A nanobody against a helical site on a hybrid histidine kinase

The target, a multi-sensor hybrid histidine kinase from Pseudomonadota, presents a helical surface where aliphatic side chains lie beside small residues and charged groups. A binder must cover the nonpolar parts without stranding a charge or crowding the helices. Every structure and change in binding described here comes from computation, not from experiment.

Target sequence: MSDADLNLLPLIDDEVIVELRDVMEDGFAELINIFLQDLPVQIEQLQGAIAQGNADDLYRVAHKLKSGCGSIGAPRLTELVRRLEQAGRQKTLEGAVELLRQAETVAGETVAGLQAQLN

Starting nanobody: QVQLVESGGGLAKPGGSLRLSCVATGTSIIFFLLGWYRQAPGKDRELVAEIILNGGTEYADSVKGRFTISRDDAKNAVYLQMSDLKSEDTAVYYCNIIPLWPGATDVDEDEYWGQGTRVTVSS

Predicted starting complex, target first:
């Protein structure tokens, strides 16, 4: 899919956020903060896998991150991580550096969007 | 002490149905990616289906339209409804859970597996 199609996905899925608040109640803020603390660590793991040419690690880290991003309500970041997962699955790391750069940019925007949810 | 116990495997004829169950103890499954994998003799373990907290699912192409993953958080269980079974579905099926957000769960491993339930599809 093109970069233009990526921008059609929202940074934050409001319906997921509403459902997550309902499930978590008082724990919502803590959950968001846990995700925000862990996100840079996982992005560094993606960077390391790409730098080492380690497609299996790229797949494993991206698979887990994709599921966490999807479940927190970050569809745009989720799609970029899905593309990284696919690169690892297919053992084709060409273009993965650019995908990661895009994921880092969208991660920053996503962080801001999630922080806004905390009041 | 997280434990996953699969059940529901057995012998089926082509075109038949089976329902696999996986019950977790020692943790709530709510904040996990829940999945079913399978391993046929001589092959690598492969993803069959996954489901996340808000109901999003992923399926292997070979099972789309025939298998349905579901969850029952009150029973701490995940299910795989298998329909239109084929001989190619013969395998040991494993339940798997992975923390969605590691800091949000009180567990000491990054994934957990059941011991497996055997499914055999033959005429």
């Amino acid at each position: 899919m093109s970069d233009a199609d990526l921008n059609l996905l929202p940074l934050i899925d409001d319906e997921v956020i509403v459902e997550l608040r309902d499930v978590m109640e008082d724990g919502f803020a803590e959950l968001i903060n846990i995700f925000l603390q862990d996100l840079p660590v996982q992005i560094e793991q993606l960077q390391g896998a790409i730098a080492q040419g380690n497609a299996d690690d790229l797949y494993r880290v991206a698979h887990k991150l994709k599921s966490g991003c999807g479940s927190i309500g970050a569809p745009r970041l989720t799609e970029l991580v899905r593309r990284l997962e696919q690169a690892g699955r297919q053992k084709t790391l060409e273009g993965a550096v650019e995908l990661l750069r895009q994921a880092e940019t969208v991660a920053g925007e996503t962080v801001a969007g999630l922080q806004a949810q905390l009041n | 002490q997280v434990q996953l116990v699969e059940s529901g495997g057995g012998l089926a004829k082509p075109g038949g149905s089976l329902r696999l169950s996986c019950v977790a103890t020692g943790t709530s499954i709510i904040f996990f990616l829940l999945g079913w994998y399978r391993q046929a003799p001589g092959k690598d373990r492969e993803l069959v289906a996954e489901i996340i907290l808000n109901g999003g699912t992923e399926y292997a192409d070979s099972v789309k339209g025939r298998f349905t993953i579901s969850r029952d958080d009150a029973k701490n269980a995940v299910y795989l409804q298998m329909s239109d079974l084929k001989s190619e579905d013969t395998a040991v099926y494993y339940c798997n859970i992975i923390p969605l957000w590691p800091g949000a769960t009180d567990v000491d491993e990054d994934e957990y597996w059941g011991q497996g339930t055997r499914v055999t599809v033959s005429s």

Numbering runs sequentially along each chain, without an antibody scheme. At the outset, the binder's CDR1 rests F31 on target M24 and L33 on target S67. In CDR2, E50 hydrogen-bonds to target H63, and E58 forms salt bridges with target K66 and R89. In CDR3, I98 meets target K64, and L100 covers target S67 and S71. W101 lies among target L31, G68, S71 and I72, hydrogen-bonding to the G68 backbone. Each design adds substitutions to the incumbent, the best binder so far.

Design 1. Given F31W+L33I+E58Y, the variant is expected to fall far short of the incumbent in binding. No reliable pose emerges, so new contacts cannot be read. The substitutions enlarge the ring beside target M24, alter the branching over target S67 and remove the charge paired with target K66 and R89. Any could be responsible.

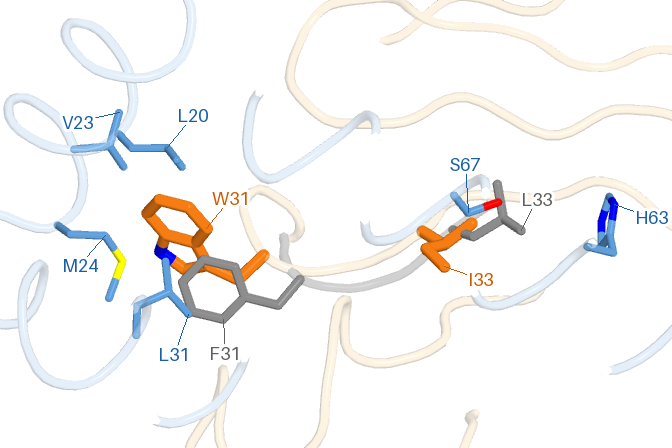
F31W and L33I near target M24, L31 and S67, with old side chains gray, new ones orange and target residues blue. Each close-up shows one of several predicted models, with close polar atoms joined by dashes; a bond that most other predictions lack is treated as absent in the text.

Design 2. The predicted affinity conferred by F31Y+L33F+L100I trails the incumbent's by a wide margin. Again the complex cannot be modelled with confidence. Both replaced leucines lay against target S67, and a ring or a β-branched side chain may fit poorly there, though the hydroxyl added at binder position 31 cannot be excluded.

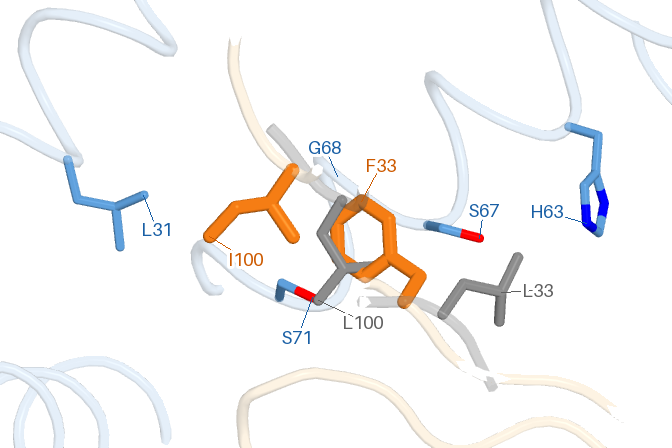
L33F and L100I with target S67, G68 and S71.

Design 3. Predicted affinity for the F31M variant goes down. Methionine keeps the CDR1 contact with target M24 and reaches target L31, while binder I30, W101 and P102 gain contacts with target V23, I34 and D38, respectively. However, W101 loses its hydrogen bond to target G68 and its packing against S71. In this setting, those losses may outweigh the gains.

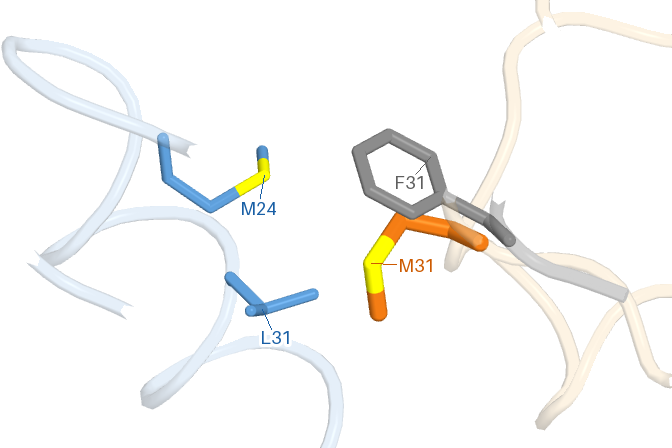
F31M with target M24 and L31.

Design 4. The L53G+G103D variant is predicted to bind far less tightly than the incumbent. In CDR2, glycine gives up a faint contact with target L20. In CDR3, aspartate meets target I34 but brings its charge close to target D38, a plausible source of repulsion. Binder L100 also leaves target S71, and W101 loses its hydrogen bond to target G68.

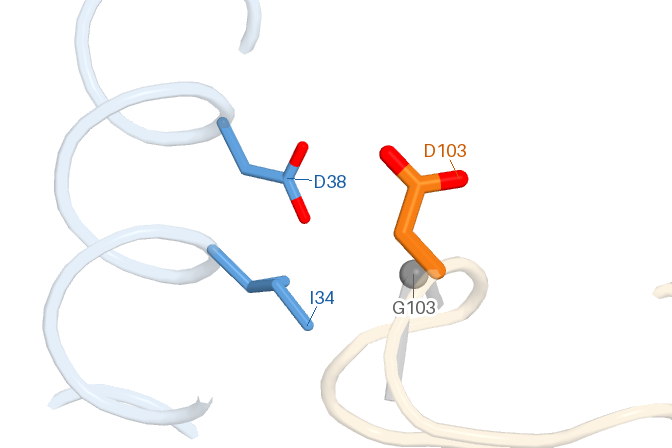
G103D with target I34 and D38.

Design 5. Given I30K+I52T, the variant is expected to surpass the incumbent in binding. CDR1 position 30, previously without a steady partner, now brushes target V23. CDR2 position 52 still grazes target S71 but no longer S67. Such faint contacts hardly explain the gain, although polar residues may suit these lightly buried positions. Both substitutions are carried forward.

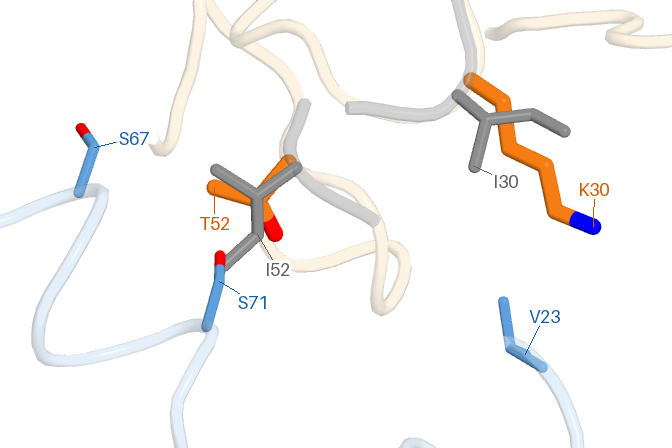
I52T and I30K with target V23, S67 and S71.

Design 6. The computed affinity conferred by G103P+D110G lies far below the incumbent's. Removing D110 from CDR3 breaks its salt bridge to target K64, though binder E111 takes over the pairing. Position 103 trades a light touch on target I34 for one on D38, and binder W101 loses both packing and hydrogen bonding to target G68. Proline may restrict a loop that needs glycine's freedom.

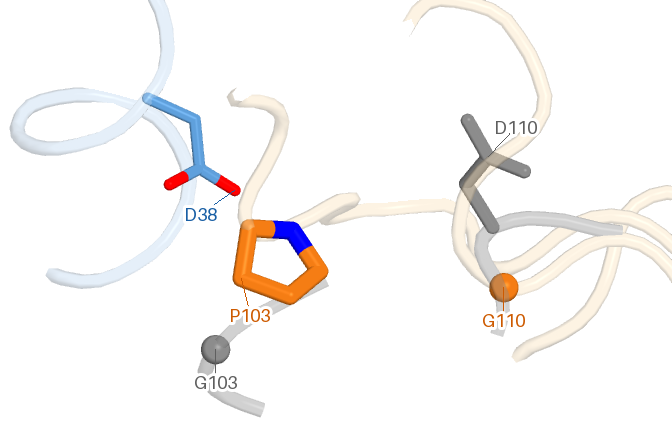
G103P and D110G with target D38, the old binder laid onto the new pose.

Design 7. Predicted affinity for the E50R+L53W+G103A variant drops sharply, and no dependable pose is found. Arginine replaces the acid that bonded to target H63, tryptophan adds bulk near target L20 and S71, and alanine stiffens CDR3. Their effects cannot be separated.

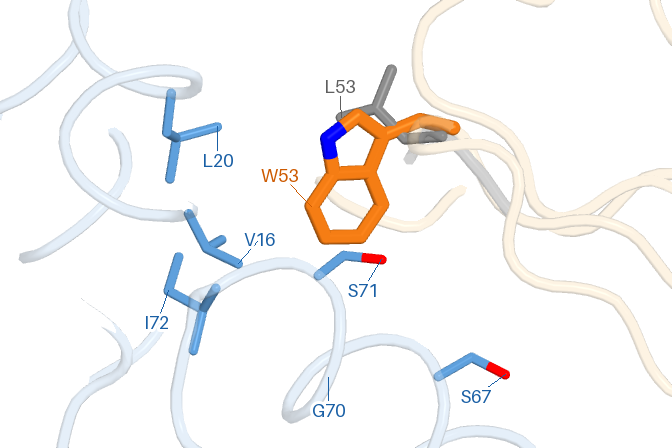
L53W near target L20 and S71, the variant laid onto the earlier design's pose.

Design 8. The N54T+P99D+D108E variant is predicted to bind more tightly than the incumbent. Where asparagine only skimmed the surface, CDR2's T54 nestles against target V16, E19 and L20 and hydrogen-bonds to the target S71 backbone, a fitting role for a residue with both methyl and hydroxyl groups. Binder L53 settles onto target L20, and K30 onto target V23, bonding to its backbone. These gains appear to offset the loss of L100's contact with target S71 and W101's bond to target G68. Positions 99 and 108 have no steady partner before or after, but could shape CDR3. All three substitutions are kept.

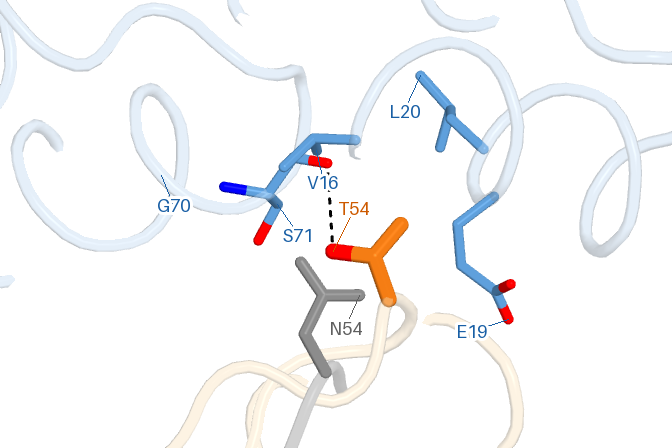
N54T with target V16, E19, L20 and S71.

Design 9. Given F31M, the variant is expected to bind better than the incumbent. Methionine retains the contact with target M24, while binder L53 now reaches M24 too and T52 closes against target S71. The same substitution was unfavorable in design 3, so its value depends on context. Possibly the flexible side chain lets the altered CDR2 seat more closely, and W101's hydrogen bond is no longer there to lose. This design becomes the incumbent.

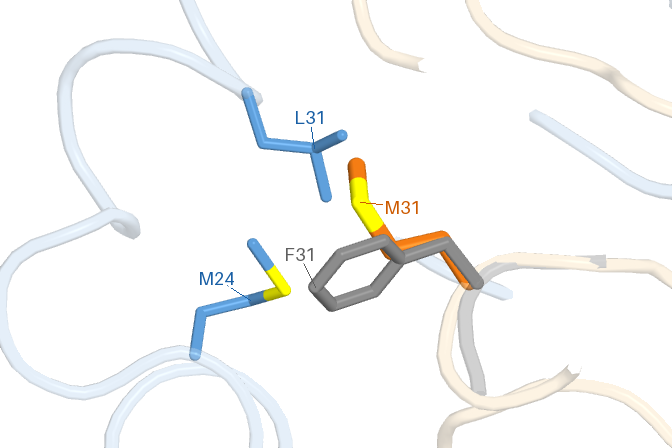
F31M with target M24 and L31.

Design 10. The modelled affinity conferred by L53V+E58Q falls well behind the incumbent's. Leucine spanned target L20, M24 and S71, whereas the shorter valine only grazes target V23. Glutamine removes a like-charge approach to target E85 but forfeits the salt bridge to K66. Binder T52 and T54 also lose their holds on target S71, and T54 leaves target V16, suggesting that CDR2 loosens as a unit.

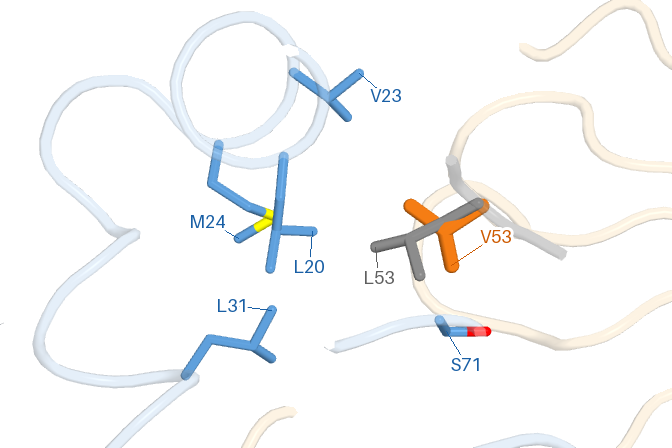
L53V with target L20, V23, M24 and S71.

Design 11. Predicted affinity for the E50Y+L53Y variant falls steeply. With no credible pose, the cause is uncertain. One tyrosine displaces the hydrogen-bond partner of target H63, and the other puts a rigid ring where leucine fitted among target L20, M24 and S71.

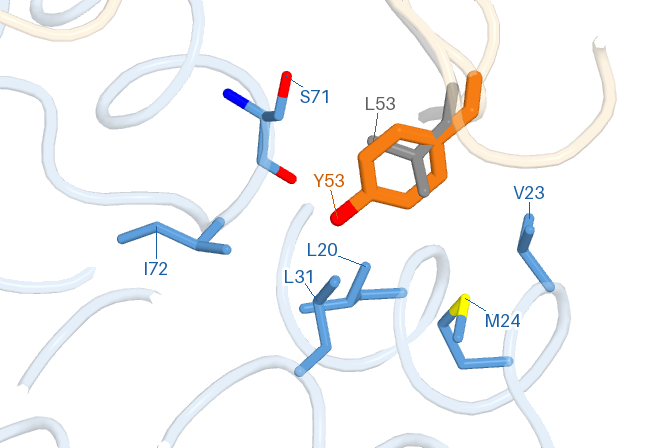
L53Y near target L20, M24 and S71, the variant laid onto the earlier design's pose.

Design 12. The L33Q+E58L+A104F variant is predicted to bind much more weakly than the incumbent. Glutamine turns packing against target S67 into a hydrogen bond, and phenylalanine extends CDR3's slight contact with target I34 into packing against M24, E30 and I34. But leucine cannot pair with target K66, binder L53 leaves target M24 and S71, and K30 loses its bond to target V23. The added contacts seem to come at the expense of established ones.

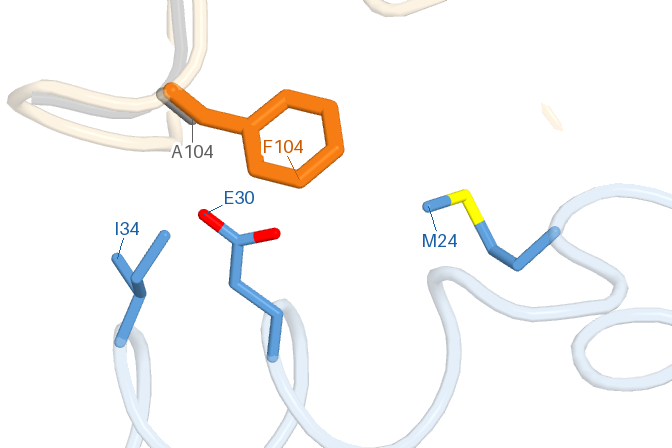
A104F with target M24, E30 and I34.

Design 13. Given L53T+I98W, the variant is expected to bind far less well than the incumbent. Tryptophan widens CDR3's contact from target K64 to R60 and H63, and binder E111 gains a salt bridge to target R60. Threonine, however, abandons target L20 and M24 and merely brushes V23 and S71. Uncovering that nonpolar patch is a likely cost.

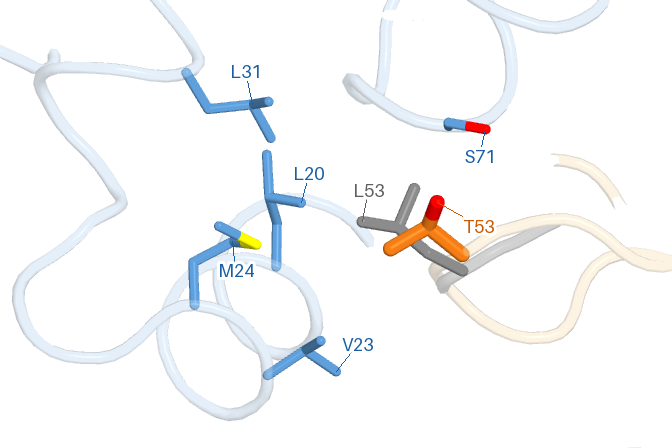
L53T with target L20, V23, M24 and S71.

Design 14. The predicted affinity conferred by L33Y+E50D+P102V is far lower than the incumbent's. The pose shifts. Tyrosine reaches target H63 as well as S67, while the shorter aspartate loses H63, which bonds instead to binder Y37 and N96. Position 102 exchanges packing against target D38 for a backbone hydrogen bond to target K64. Binder K30 leaves target V23 and L53 leaves target S71, so the new arrangement apparently fails to repay what it displaces.

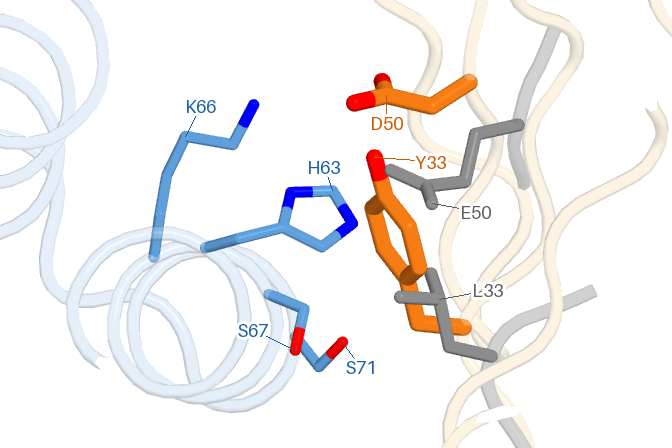
L33Y and E50D with target H63, K66 and S67.

Design 15. Predicted affinity for the T52Y+L100R+P102E variant goes down markedly. Here too the binder moves. Tyrosine meets target G70 in place of S71, arginine loses leucine's contacts with target K64 and S67, and glutamate leaves target D38, only grazing I34. Binder E50 gains a salt bridge to target K66, but M31 parts from target M24. Charges near like-charged K64 and D38 may contribute to the shift.

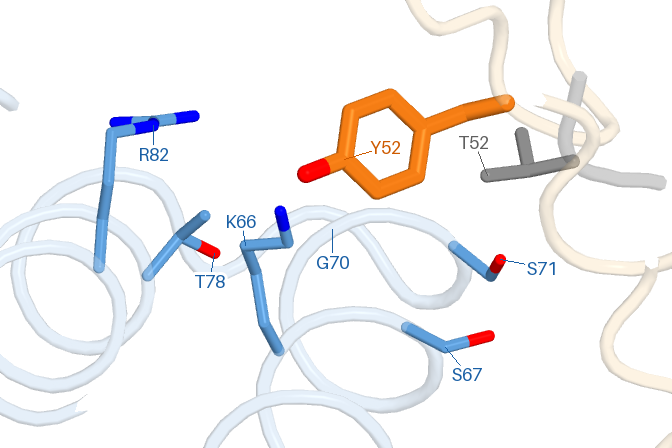
T52Y with target S67, G70 and S71.

Design 16. The L53Q+P102N+A104N variant is predicted to bind much less tightly than the incumbent. Glutamine hydrogen-bonds to target S71 but vacates L20 and M24. N102 loses proline's contact with target D38, and position 104 trades its touch on target I34 for a backbone hydrogen bond to K64. As in design 10, binder T52 and T54 let go of target S71. The new polar contacts appear to be poor substitutes for the lost packing.

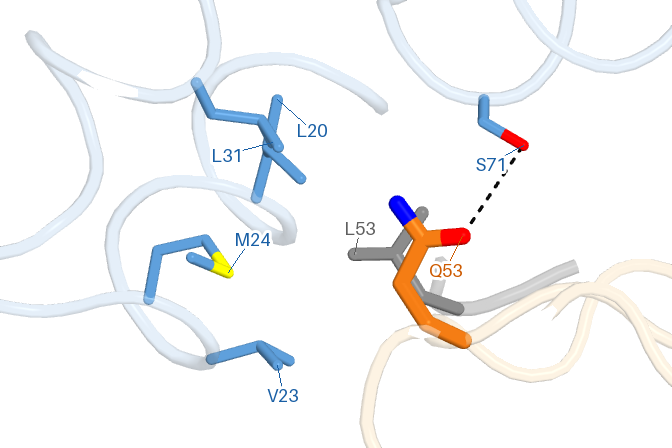
L53Q with target L20, M24 and S71.

The best binder overall is design 9, which carries I30K+F31M+I52T+N54T+P99D+D108E. Its interface is modelled with confidence, and its predicted binding is far stronger than that of the starting nanobody.

Final sequence: QVQLVESGGGLAKPGGSLRLSCVATGTSIKMFLLGWYRQAPGKDRELVAEITLTGGTEYADSVKGRFTISRDDAKNAVYLQMSDLKSEDTAVYYCNIIDLWPGATDVEEDEYWGQGTRVTVSS

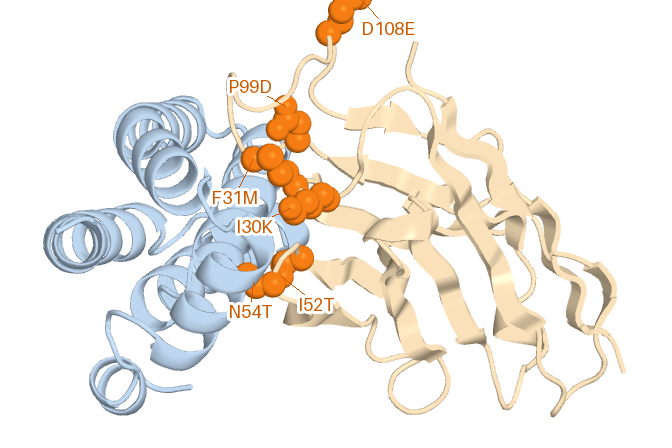
The final complex, with the target pale blue, the binder pale orange and side chains that differ from the start as orange spheres.

The predictions favor a binder that covers target V16, L20, V23 and M24 with moderately sized side chains. That means leucine at binder position 53, flanked by threonines that engage target S71, with K30 against target V23 and, once those are in place, methionine at 31. Binder W101, never varied, supplies a large ring against target L31, F35, G68, S71 and I72. Aliphatic L33, I98 and L100 cover target S67 and K64, and P102 rests beside target D38. The polar edge is met by binder E50, E58 and D110, which pair with target H63, K66 and K64, respectively.

The predictions disfavor shorter, polar or aromatic residues at binder position 53, replacement of L33, L100, P102 or G103, loss of those acidic partners, and new acids near target D38. Each of these was tried only alongside other substitutions, so the individual preferences remain inferences. Throughout, added contacts seem to be of little value when they unseat CDR2.